# Fitting a nanobody to a surface of mixed charge and grease

A surface that mixes carboxylates with small hydrophobic side chains poses an awkward problem: a binder must cover the nonpolar patches without burying charges that have no partner. The site studied here, on a nuclear transport factor 2 family protein from an unclassified Enterococcus, was such a surface. All structures were computational predictions, and every outcome was calculated at the modelled interface, not measured.

Target, possibly one domain of the protein: MKKSEETMVLMAYRNHYRWMIEADIEKLEQSLAPTFFLQHMSGLKQEKAVWLAEIASGGMNYLASHEDWVDTKIEGEKAELVGRNKVEAIIHENQGTWRLQLKMSFEKINGQWIILQAIASMY

Starting nanobody: QVQLVEYGGGSVQAGGYLRLSCVASGSISSILLRGWYRQAPGKERELVASIFSSGSIFYADSVKGRFTISRDNAKNTVYLQMNSLKPEDTAVYYCAAIKRKGKGKQYWGQGTQVTVSS

The predicted pose of the binder on its target:
């Protein structure tokens, strides 16, 4: 059912933030495709293993988030999501609060919505 | 605490091969991922290859098809087989480990020099 799939994709997004804040690298790794990348606002693509290392080391230290808005679009076993959260973080020793928009692509694999990529911008 | 020690560096001619090993000791069950980084003079340290405890593997584009990461869990050792070496592969190679959960500094080895001459 389309509504239950939307709920699952939304939960995958909210768990992504939770695990970033908790630095639960194992859960993050399991939720991401092997080819996952985070595209930064500069256009730089950060590979999955590199991004996870930054979270683990505290180089990208997510402290809290507040969800402002989220929207999903599901077509079969593929999904697109745009989410907007106010994020408190320390990024390479610069502490602040960012209005972070993430555009995420998902694919349903073995009953789980796996994140294929994330594209970051500000709103 | 986790300790990492690299072995197997050295000098070879271009087109040659080397095999690096990284032996881990200490609180190994807390490690999710081990990997190899390298740092050439005047450049930033870059991730070369990594292997998750699940067996999932990552390679940087610059080494795909030439380098192979593998592990021996009984020996708590991760290997990097480096084939078709190029002068551009010259660097100090470091073993690193990432914990399953929690914030803090990564674990690093002392590094081992790899020199590829033309």
């Amino acid at each position: 059912m389309k509504k239950s799939e939307e709920t699952m994709v939304l939960m995958a997004y909210r768990n992504h933030y939770r695990w970033m804040i908790e630095a639960d690298i194992e859960k993050l790794e399991q939720s991401l495709a092997p080819t996952f990348f985070l595209q930064h606002m500069s256009g730089l693509k950060q590979e999955k293993a590199v991004w996870l290392a930054e979270i683990a080391s505290g180089g990208m230290n997510y402290l809290a988030s507040h969800e402002d808005w989220v929207d999903t679009k599901i077509e079969g076993e593929k999904a697109e999501l745009v989410g907007r959260n106010k994020v408190e973080a320390i990024i390479h020793e610069n502490q602040g609060t960012w209005r972070l928009q993430l555009k995420m692509s998902f694919e349903k694999i073995n009953g789980q919505w796996i994140i294929l990529q994330a594209i970051a911008s500000m709103y | 605490q986790v300790q990492l020690v690299e072995y197997g560096g050295g000098s070879v001619q271009a087109g040659g091969y080397l095999r690096l090993s990284c032996v881990a000791s200490g609180s190994i069950s807390s490690i999710l991922l081990r990997g190899w980084y390298r740092q050439a003079p005047g450049k930033e340290r870059e991730l070369v290859a990594s292997i998750f405890s699940s067996g999932s593997i990552f390679y940087a584009d610059s080494v795909k098809g030439r380098f192979t990461i593998s592990r021996d869990n009984a020996k708590n050792t991760v290997y990097l087989q480096m084939n078709s070496l190029k002068p551009e592969d010259t660097a100090v190679y470091y073993c690193a480990a990432i914990k399953r959960k929690g914030k803090g500094k990564q674990y690093w080895g002392q590094g081992t020099q790899v020199t590829v001459s033309s």

Residues are numbered sequentially along each chain, not by an antibody scheme. Initially, binder Leu32 in CDR1 lay against target Ile25 and Glu26, while framework Leu47 and CDR2 residues Phe52 and Phe58 covered a patch around target Ala49, Val50 and Leu52. CDR3 supplied salt bridges and backbone hydrogen bonds. Each round applied script-chosen mutations to the incumbent, the best design up to that point.

## Round 1

The CDR2 and CDR3 mutations p.Phe52Trp/p.Arg100Phe/p.Gly102Pro caused a large predicted loss, with no reliable binding pose. Binder Phe52 had rested against target Glu29 and Leu52, Arg100 had formed a salt bridge with target Glu26, and Gly102 had hydrogen-bonded to the backbone of target Ala23. Added bulk, lost charge or proline's missing amide hydrogen could each have been responsible. The starting design remained the incumbent.

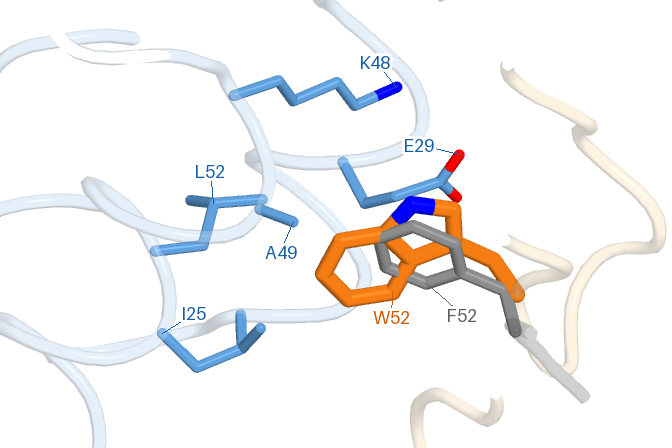
The p.Phe52Trp mutation, with the old side chain in gray, the new one in orange and target residues, including Glu29 and Leu52, in blue. These views use one predicted model apiece and draw its polar contacts as dashes; only those that persist from model to model count as bonds in the text.

## Round 2

With p.Ser56Glu in CDR2, predicted affinity increased. The serine had only grazed target Glu29, whereas the longer glutamate reached target Pro34 and formed a salt bridge with target Lys48. These contacts apparently outweighed the nearness of its negative charge to Glu29. This variant became the incumbent.

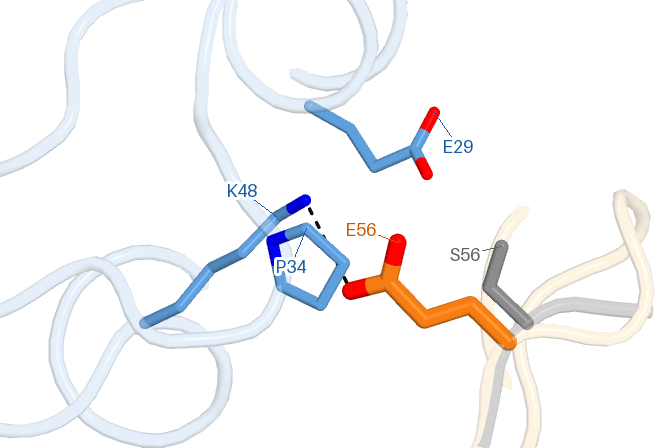
The p.Ser56Glu mutation with target Glu29, Pro34 and Lys48.

## Round 3

Predicted affinity fell sharply with p.Ile98Val/p.Lys103Arg/p.Lys105Gly in CDR3, and the complex could not be modelled with confidence. Binder Ile98 had met target Ala53 and Ala56, and Lys105 had brushed Ala56. Binder Lys103 had hydrogen-bonded to target Asn61 and to the backbone of Ile21 and Tyr62. These contacts did not explain so large a loss, and the set was discarded.

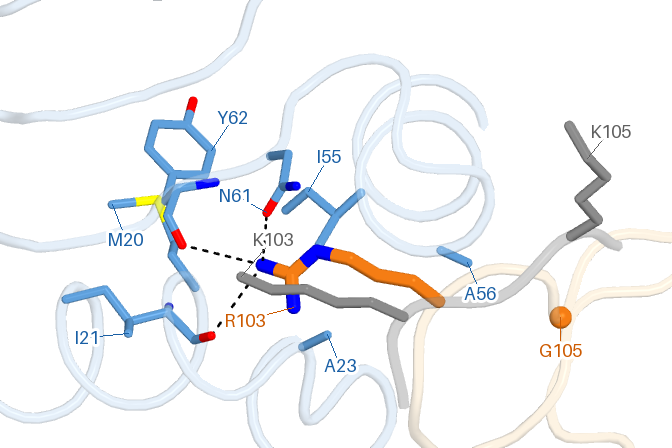
The p.Lys103Arg and p.Lys105Gly mutations with target Ile21, Ala56, Asn61 and Tyr62.

## Round 4

The pair p.Glu56Asn/p.Lys103Arg ranked lower than the incumbent and was dropped. Binder Asn56 hydrogen-bonded to target Glu29 but gave up the contacts with Lys48 and Pro34. Binder Arg103 still engaged target Asn61 and the Ile21 backbone, exchanging the backbone of Tyr62 for that of Met20. The lost salt bridge seemed the likelier cause, although the pairing left this open.

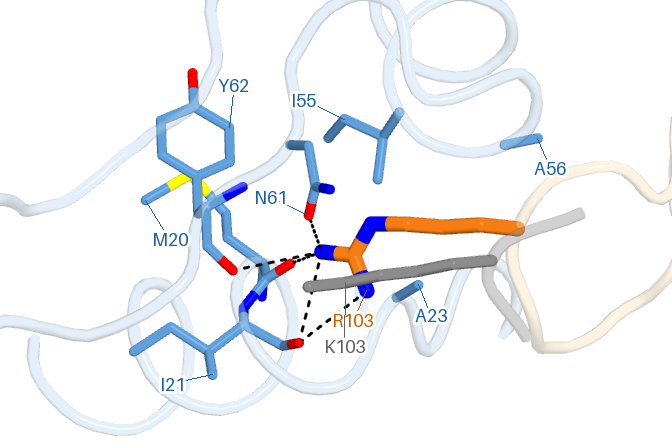
The p.Lys103Arg mutation with target Met20, Ile21, Asn61 and Tyr62.

## Round 5

The modelled interaction became weaker with p.Phe52Asn/p.Gly104Ser/p.Lys105Arg. Binder Asn52 still touched target Glu29 but no longer reached Leu52. Binder Ser104 bonded to the backbone of target Ala23, replacing the glycine's bond to Ala56, and Arg105 stayed peripheral. Elsewhere, binder Leu32 left target Ile25 and Glu26. Lost hydrophobic cover may have outweighed the gains, which included a salt bridge from binder Arg34 to target Glu29. The incumbent stood.

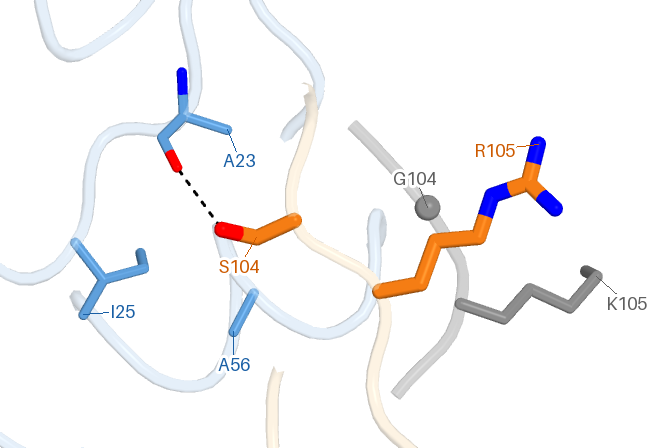
The p.Gly104Ser and p.Lys105Arg mutations with target Ala23, Ile25 and Ala56, the earlier binder superposed on the new pose.

## Round 6

Introducing p.Arg100Tyr/p.Lys103Pro into CDR3 brought a steep predicted loss and left the binder's placement uncertain. Tyrosine could not reproduce the salt bridge to target Glu26, and proline had no donor to offer target Ile21, Asn61 or Tyr62. Either deficit might have unseated the loop, and neither mutation was kept.

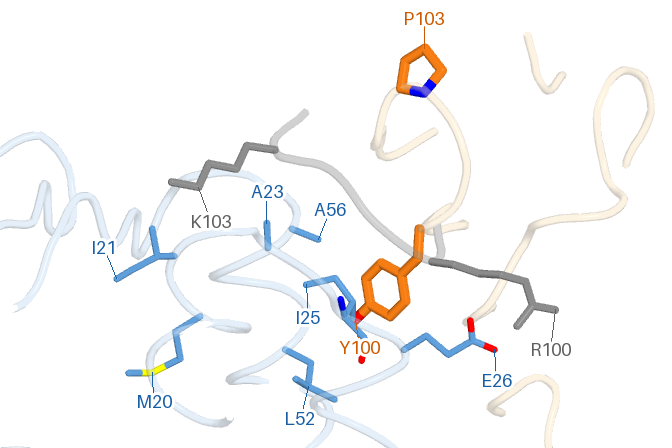
The p.Arg100Tyr and p.Lys103Pro mutations with target Ile21, Ala23 and Glu26, the variant superposed on the earlier pose.

## Round 7

For p.Arg100Lys/p.Lys101Val, predicted affinity decreased greatly, and no dependable pose emerged. Binder Lys101 had paired with target Glu22 and leaned on Asp24, an acidic setting poorly suited to valine. Lysine at position 100 preserved the charge facing target Glu26 but lacked arginine's broad hydrogen-bonding group. The effects could not be separated, and both mutations were rejected.

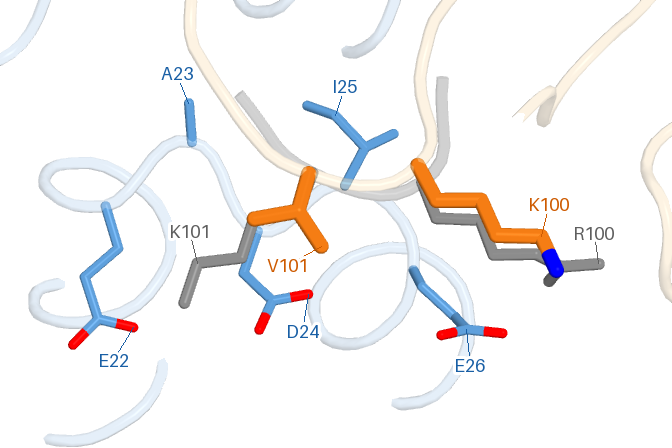
The p.Arg100Lys and p.Lys101Val mutations with target Glu22, Asp24 and Glu26.

## Round 8

On its own, p.Lys99Pro in CDR3 ranked lower and was set aside. Both lysine and proline made only glancing contact with target Ile25, so the contacts offered no explanation. Proline may have constrained the loop, or the positive charge may have helped near an acidic surface.

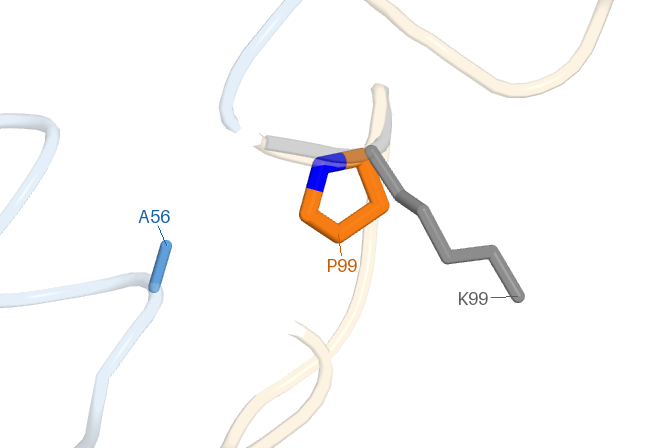
The p.Lys99Pro mutation with target Ala56.

## Round 9

A large predicted loss followed p.Ser50Thr/p.Gly102Lys/p.Gly104Asn, for which no trustworthy complex was obtained. Binder Ser50 in CDR2 had scarcely met target Ala49, but the CDR3 glycines had formed backbone hydrogen bonds with target Ala23 and Ala56. Side chains at these positions might have crowded that close approach or disfavored the turn. The incumbent was retained.

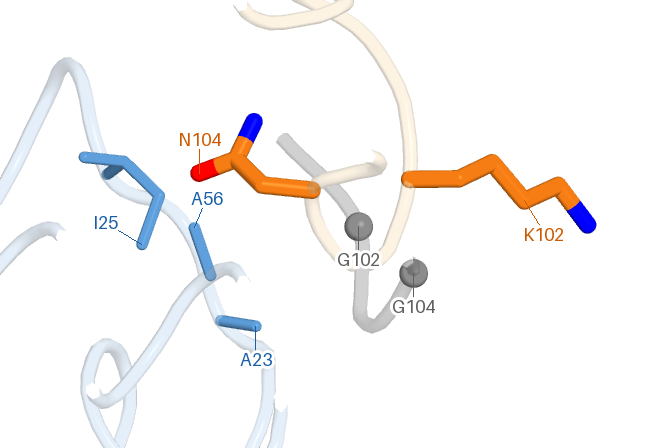
The p.Gly104Asn and p.Gly102Lys mutations with target Ala23, Ile25 and Ala56, the variant overlaid on the earlier pose.

## Round 10

The CDR3 set p.Ile98Gln/p.Gly104Arg/p.Gln106Leu ranked far lower, without a credible pose, and was abandoned. Glutamine put a polar group where binder Ile98 had met target Ala53 and Ala56, and arginine added bulk where Gly104 had approached the target backbone. Both were plausible liabilities, whereas binder Gln106 had only skimmed target Ala53 and Ser57.

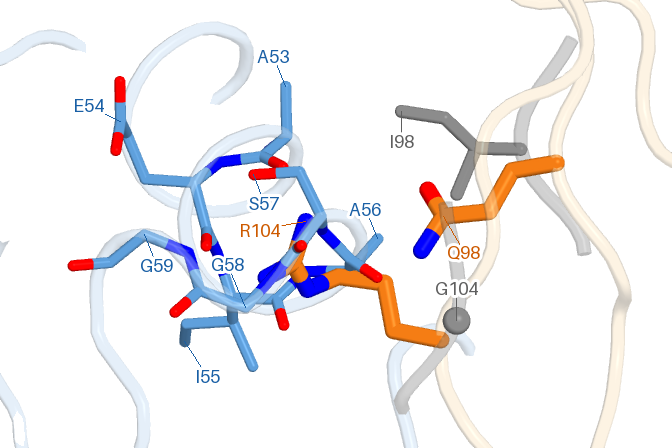
The p.Gly104Arg and p.Ile98Gln mutations with target Ala53, Ala56 and Ser57, the variant overlaid on the earlier pose.

## Round 11

Tested alone, p.Lys103Arg left predicted affinity essentially unchanged and was not adopted. The arginine kept the lysine's partners and added a hydrogen bond to the backbone of target Met20, while binder Lys101 lost its salt bridge to target Glu22. This neutral result pointed to p.Glu56Asn as the source of the predicted loss in round 4.

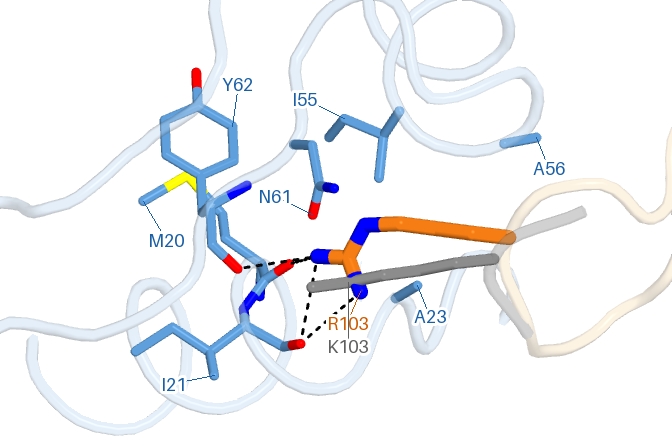
The p.Lys103Arg mutation with target Met20, Ile21, Asn61 and Tyr62.

## Round 12

With p.Leu32Pro/p.Phe52Leu/p.Ser54Arg in CDR1 and CDR2, the modelled interaction became much weaker and the pose unreliable. Binder Leu32 had covered target Ile25 and Glu26, and Phe52 had covered target Glu29 and Leu52. Smaller replacements may have undermined both patches. Arginine at position 54 could in principle have paired with target Glu29, but no benefit was evident. The incumbent held.

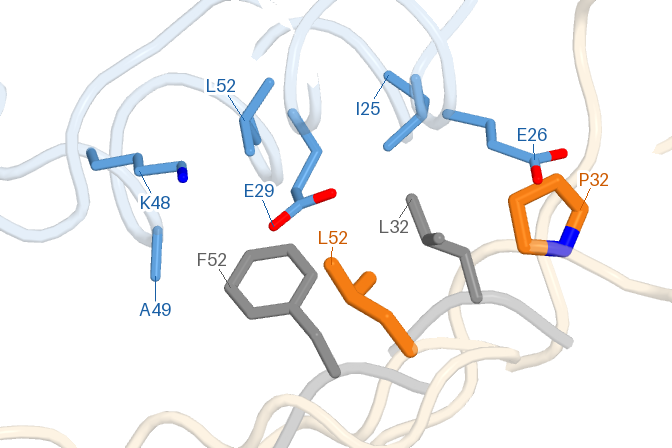
The p.Leu32Pro and p.Phe52Leu mutations with target Ile25, Glu26, Glu29 and Leu52.

## Round 13

The combination p.Leu33Met/p.Phe58Tyr produced a large predicted gain. Binder Leu33 in CDR1 had made no consistent contact, but the flexible methionine reached target Ala49. In CDR2, Tyr58 kept the ring's contacts with target Glu47 and Ala49 and extended to Val50. Binder Phe52 also settled against Ala49, and Ser54 hydrogen-bonded to target Glu29. Fuller burial of the patch around Ala49 was a likely reason, though neither mutation could be credited alone. Both entered the incumbent.

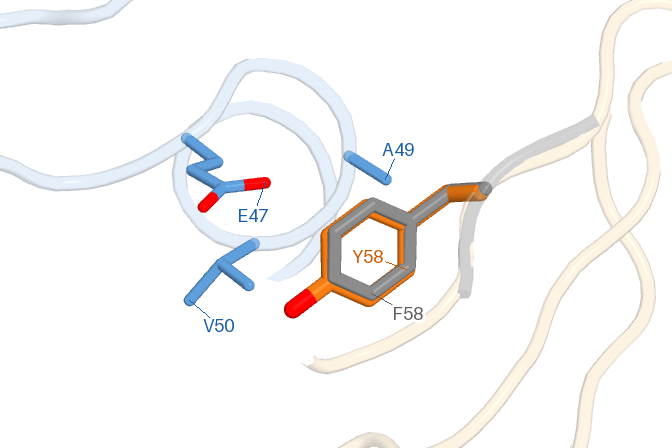
The p.Phe58Tyr mutation with target Glu47, Ala49 and Val50.

## Round 14

Predicted affinity held steady with p.Lys105Gly, which was not taken up. In the incumbent, binder Lys105 now formed a backbone hydrogen bond with target Ala56. Glycine preserved it, suggesting that the side chain contributed little.

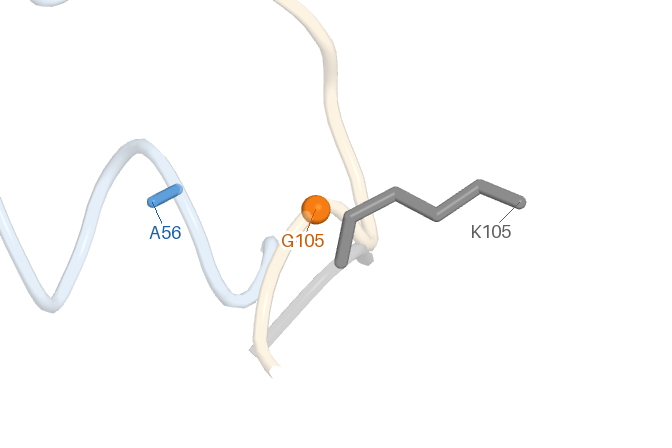
The p.Lys105Gly mutation with target Ala56.

## Round 15

On this incumbent, p.Lys103Arg ranked about level. The arginine bonded to the backbone of target Met20 instead of Ile21 and Tyr62, while keeping its contacts with Ala23 and Asn61. This pocket seemed to accept either long, positively charged donor, and the lysine stayed.

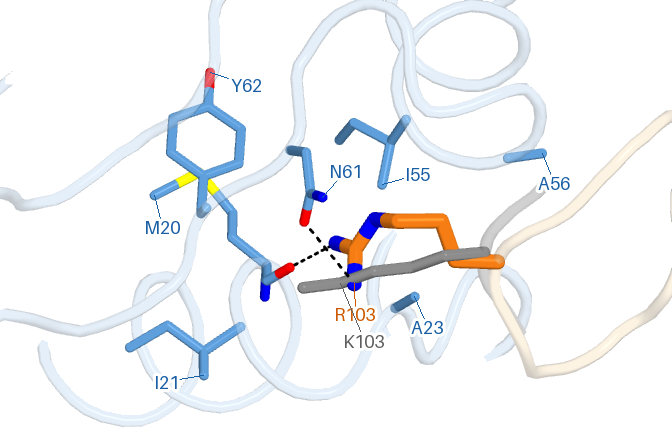
The p.Lys103Arg mutation with target Met20, Ala23 and Asn61.

## Round 16

Together, p.Lys103Arg/p.Lys105Gly/p.Gln106Leu gave no appreciable predicted gain or loss. Binder Arg103 reproduced the lysine's contacts, Gly105 kept the backbone bond to target Ala56, and Leu106 rested against target Ser57 as the glutamine had. The incumbent was unchanged.

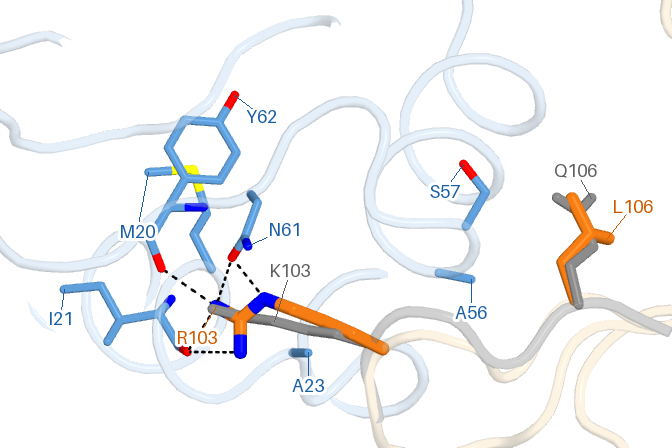
The p.Lys103Arg and p.Gln106Leu mutations with target Ile21, Ser57, Asn61 and Tyr62.

## Round 17

The modelled interaction was much the same after p.Ile57Leu in CDR2. Neither isomer made lasting contact with the target, which probably explained the indifference, and the isoleucine was kept.

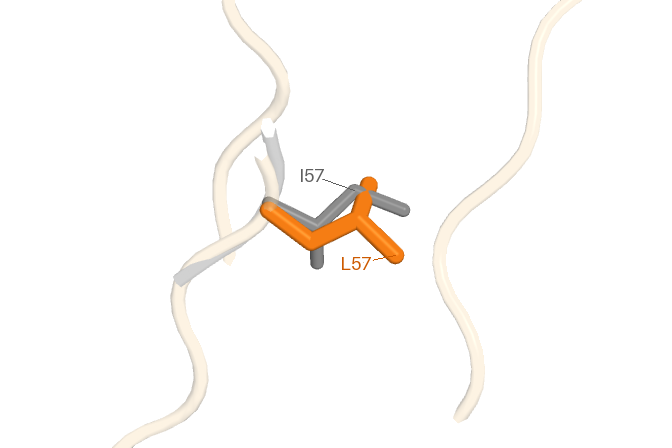
The p.Ile57Leu mutation, with no target residue near enough to be drawn.

## Round 18

Predicted affinity rose with p.Ile98Val/p.Lys105Gly/p.Gln106Leu, and this variant became the incumbent. Binder Val98 touched target Ile25 and Ala53, where isoleucine had touched Ala53 and Ala56. Gly105 and Leu106 preserved their predecessors' contacts, while binder Ser54 lost its hydrogen bond to target Glu29. Round 16 hinted that valine made the difference, but it was never tested alone. Valine and Gly105 had also featured in the large predicted loss of round 3, so their effect apparently depended on the surrounding sequence.

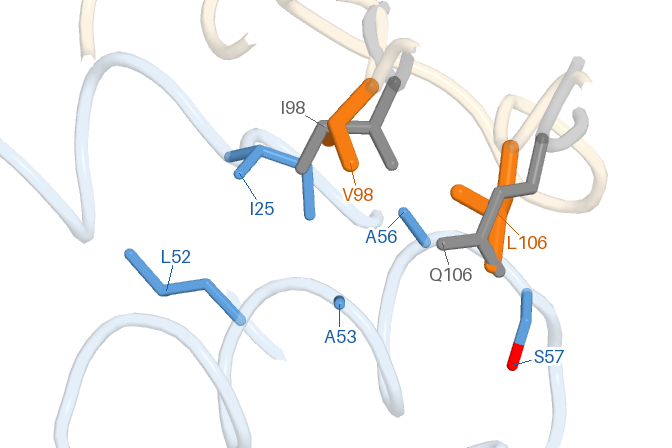
The p.Ile98Val and p.Gln106Leu mutations with target Ile25, Ala53, Ala56 and Ser57.

## What the predictions favored

The best design carried p.Leu33Met/p.Ser56Glu/p.Phe58Tyr/p.Ile98Val/p.Lys105Gly/p.Gln106Leu. It ranked far higher than the start, and its interface was predicted with confidence.

Final nanobody: QVQLVEYGGGSVQAGGYLRLSCVASGSISSILMRGWYRQAPGKERELVASIFSSGEIYYADSVKGRFTISRDNAKNTVYLQMNSLKPEDTAVYYCAAVKRKGKGGLYWGQGTQVTVSS

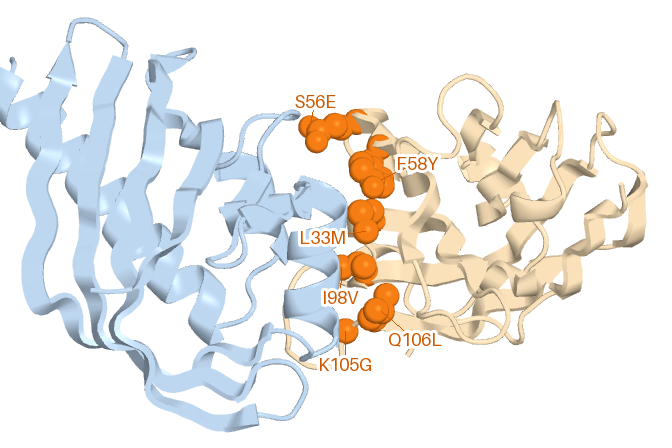
The final complex, with the target in pale blue, the binder in pale orange and side chains that differ from the start as orange spheres.

The predictions favored close hydrophobic cover of target Ala49, Val50 and Leu52 by binder Met33, Leu47, Phe52 and Tyr58. Binder Leu32 and a compact aliphatic residue at position 98 served the same purpose around target Ile25 and Ala53.

Charges were best matched locally, with binder Glu56 facing target Lys48, Arg100 facing Glu26 and Lys101 facing Glu22. Binder position 103 accepted lysine or arginine as a donor to target Asn61 and the nearby backbone, and glycines at 102 and 104 bonded to the backbone of target Ala23 and Ala56. Binder positions 57, 105 and 106 appeared more permissive.

The predictions argued against proline in CDR3, side chains in place of those glycines, removal of the salt-bridging residues, and replacement of binder Arg100 or Phe52. Apart from proline at position 99, these warnings rested on combined mutations, so they marked positions to treat with care rather than individually established requirements.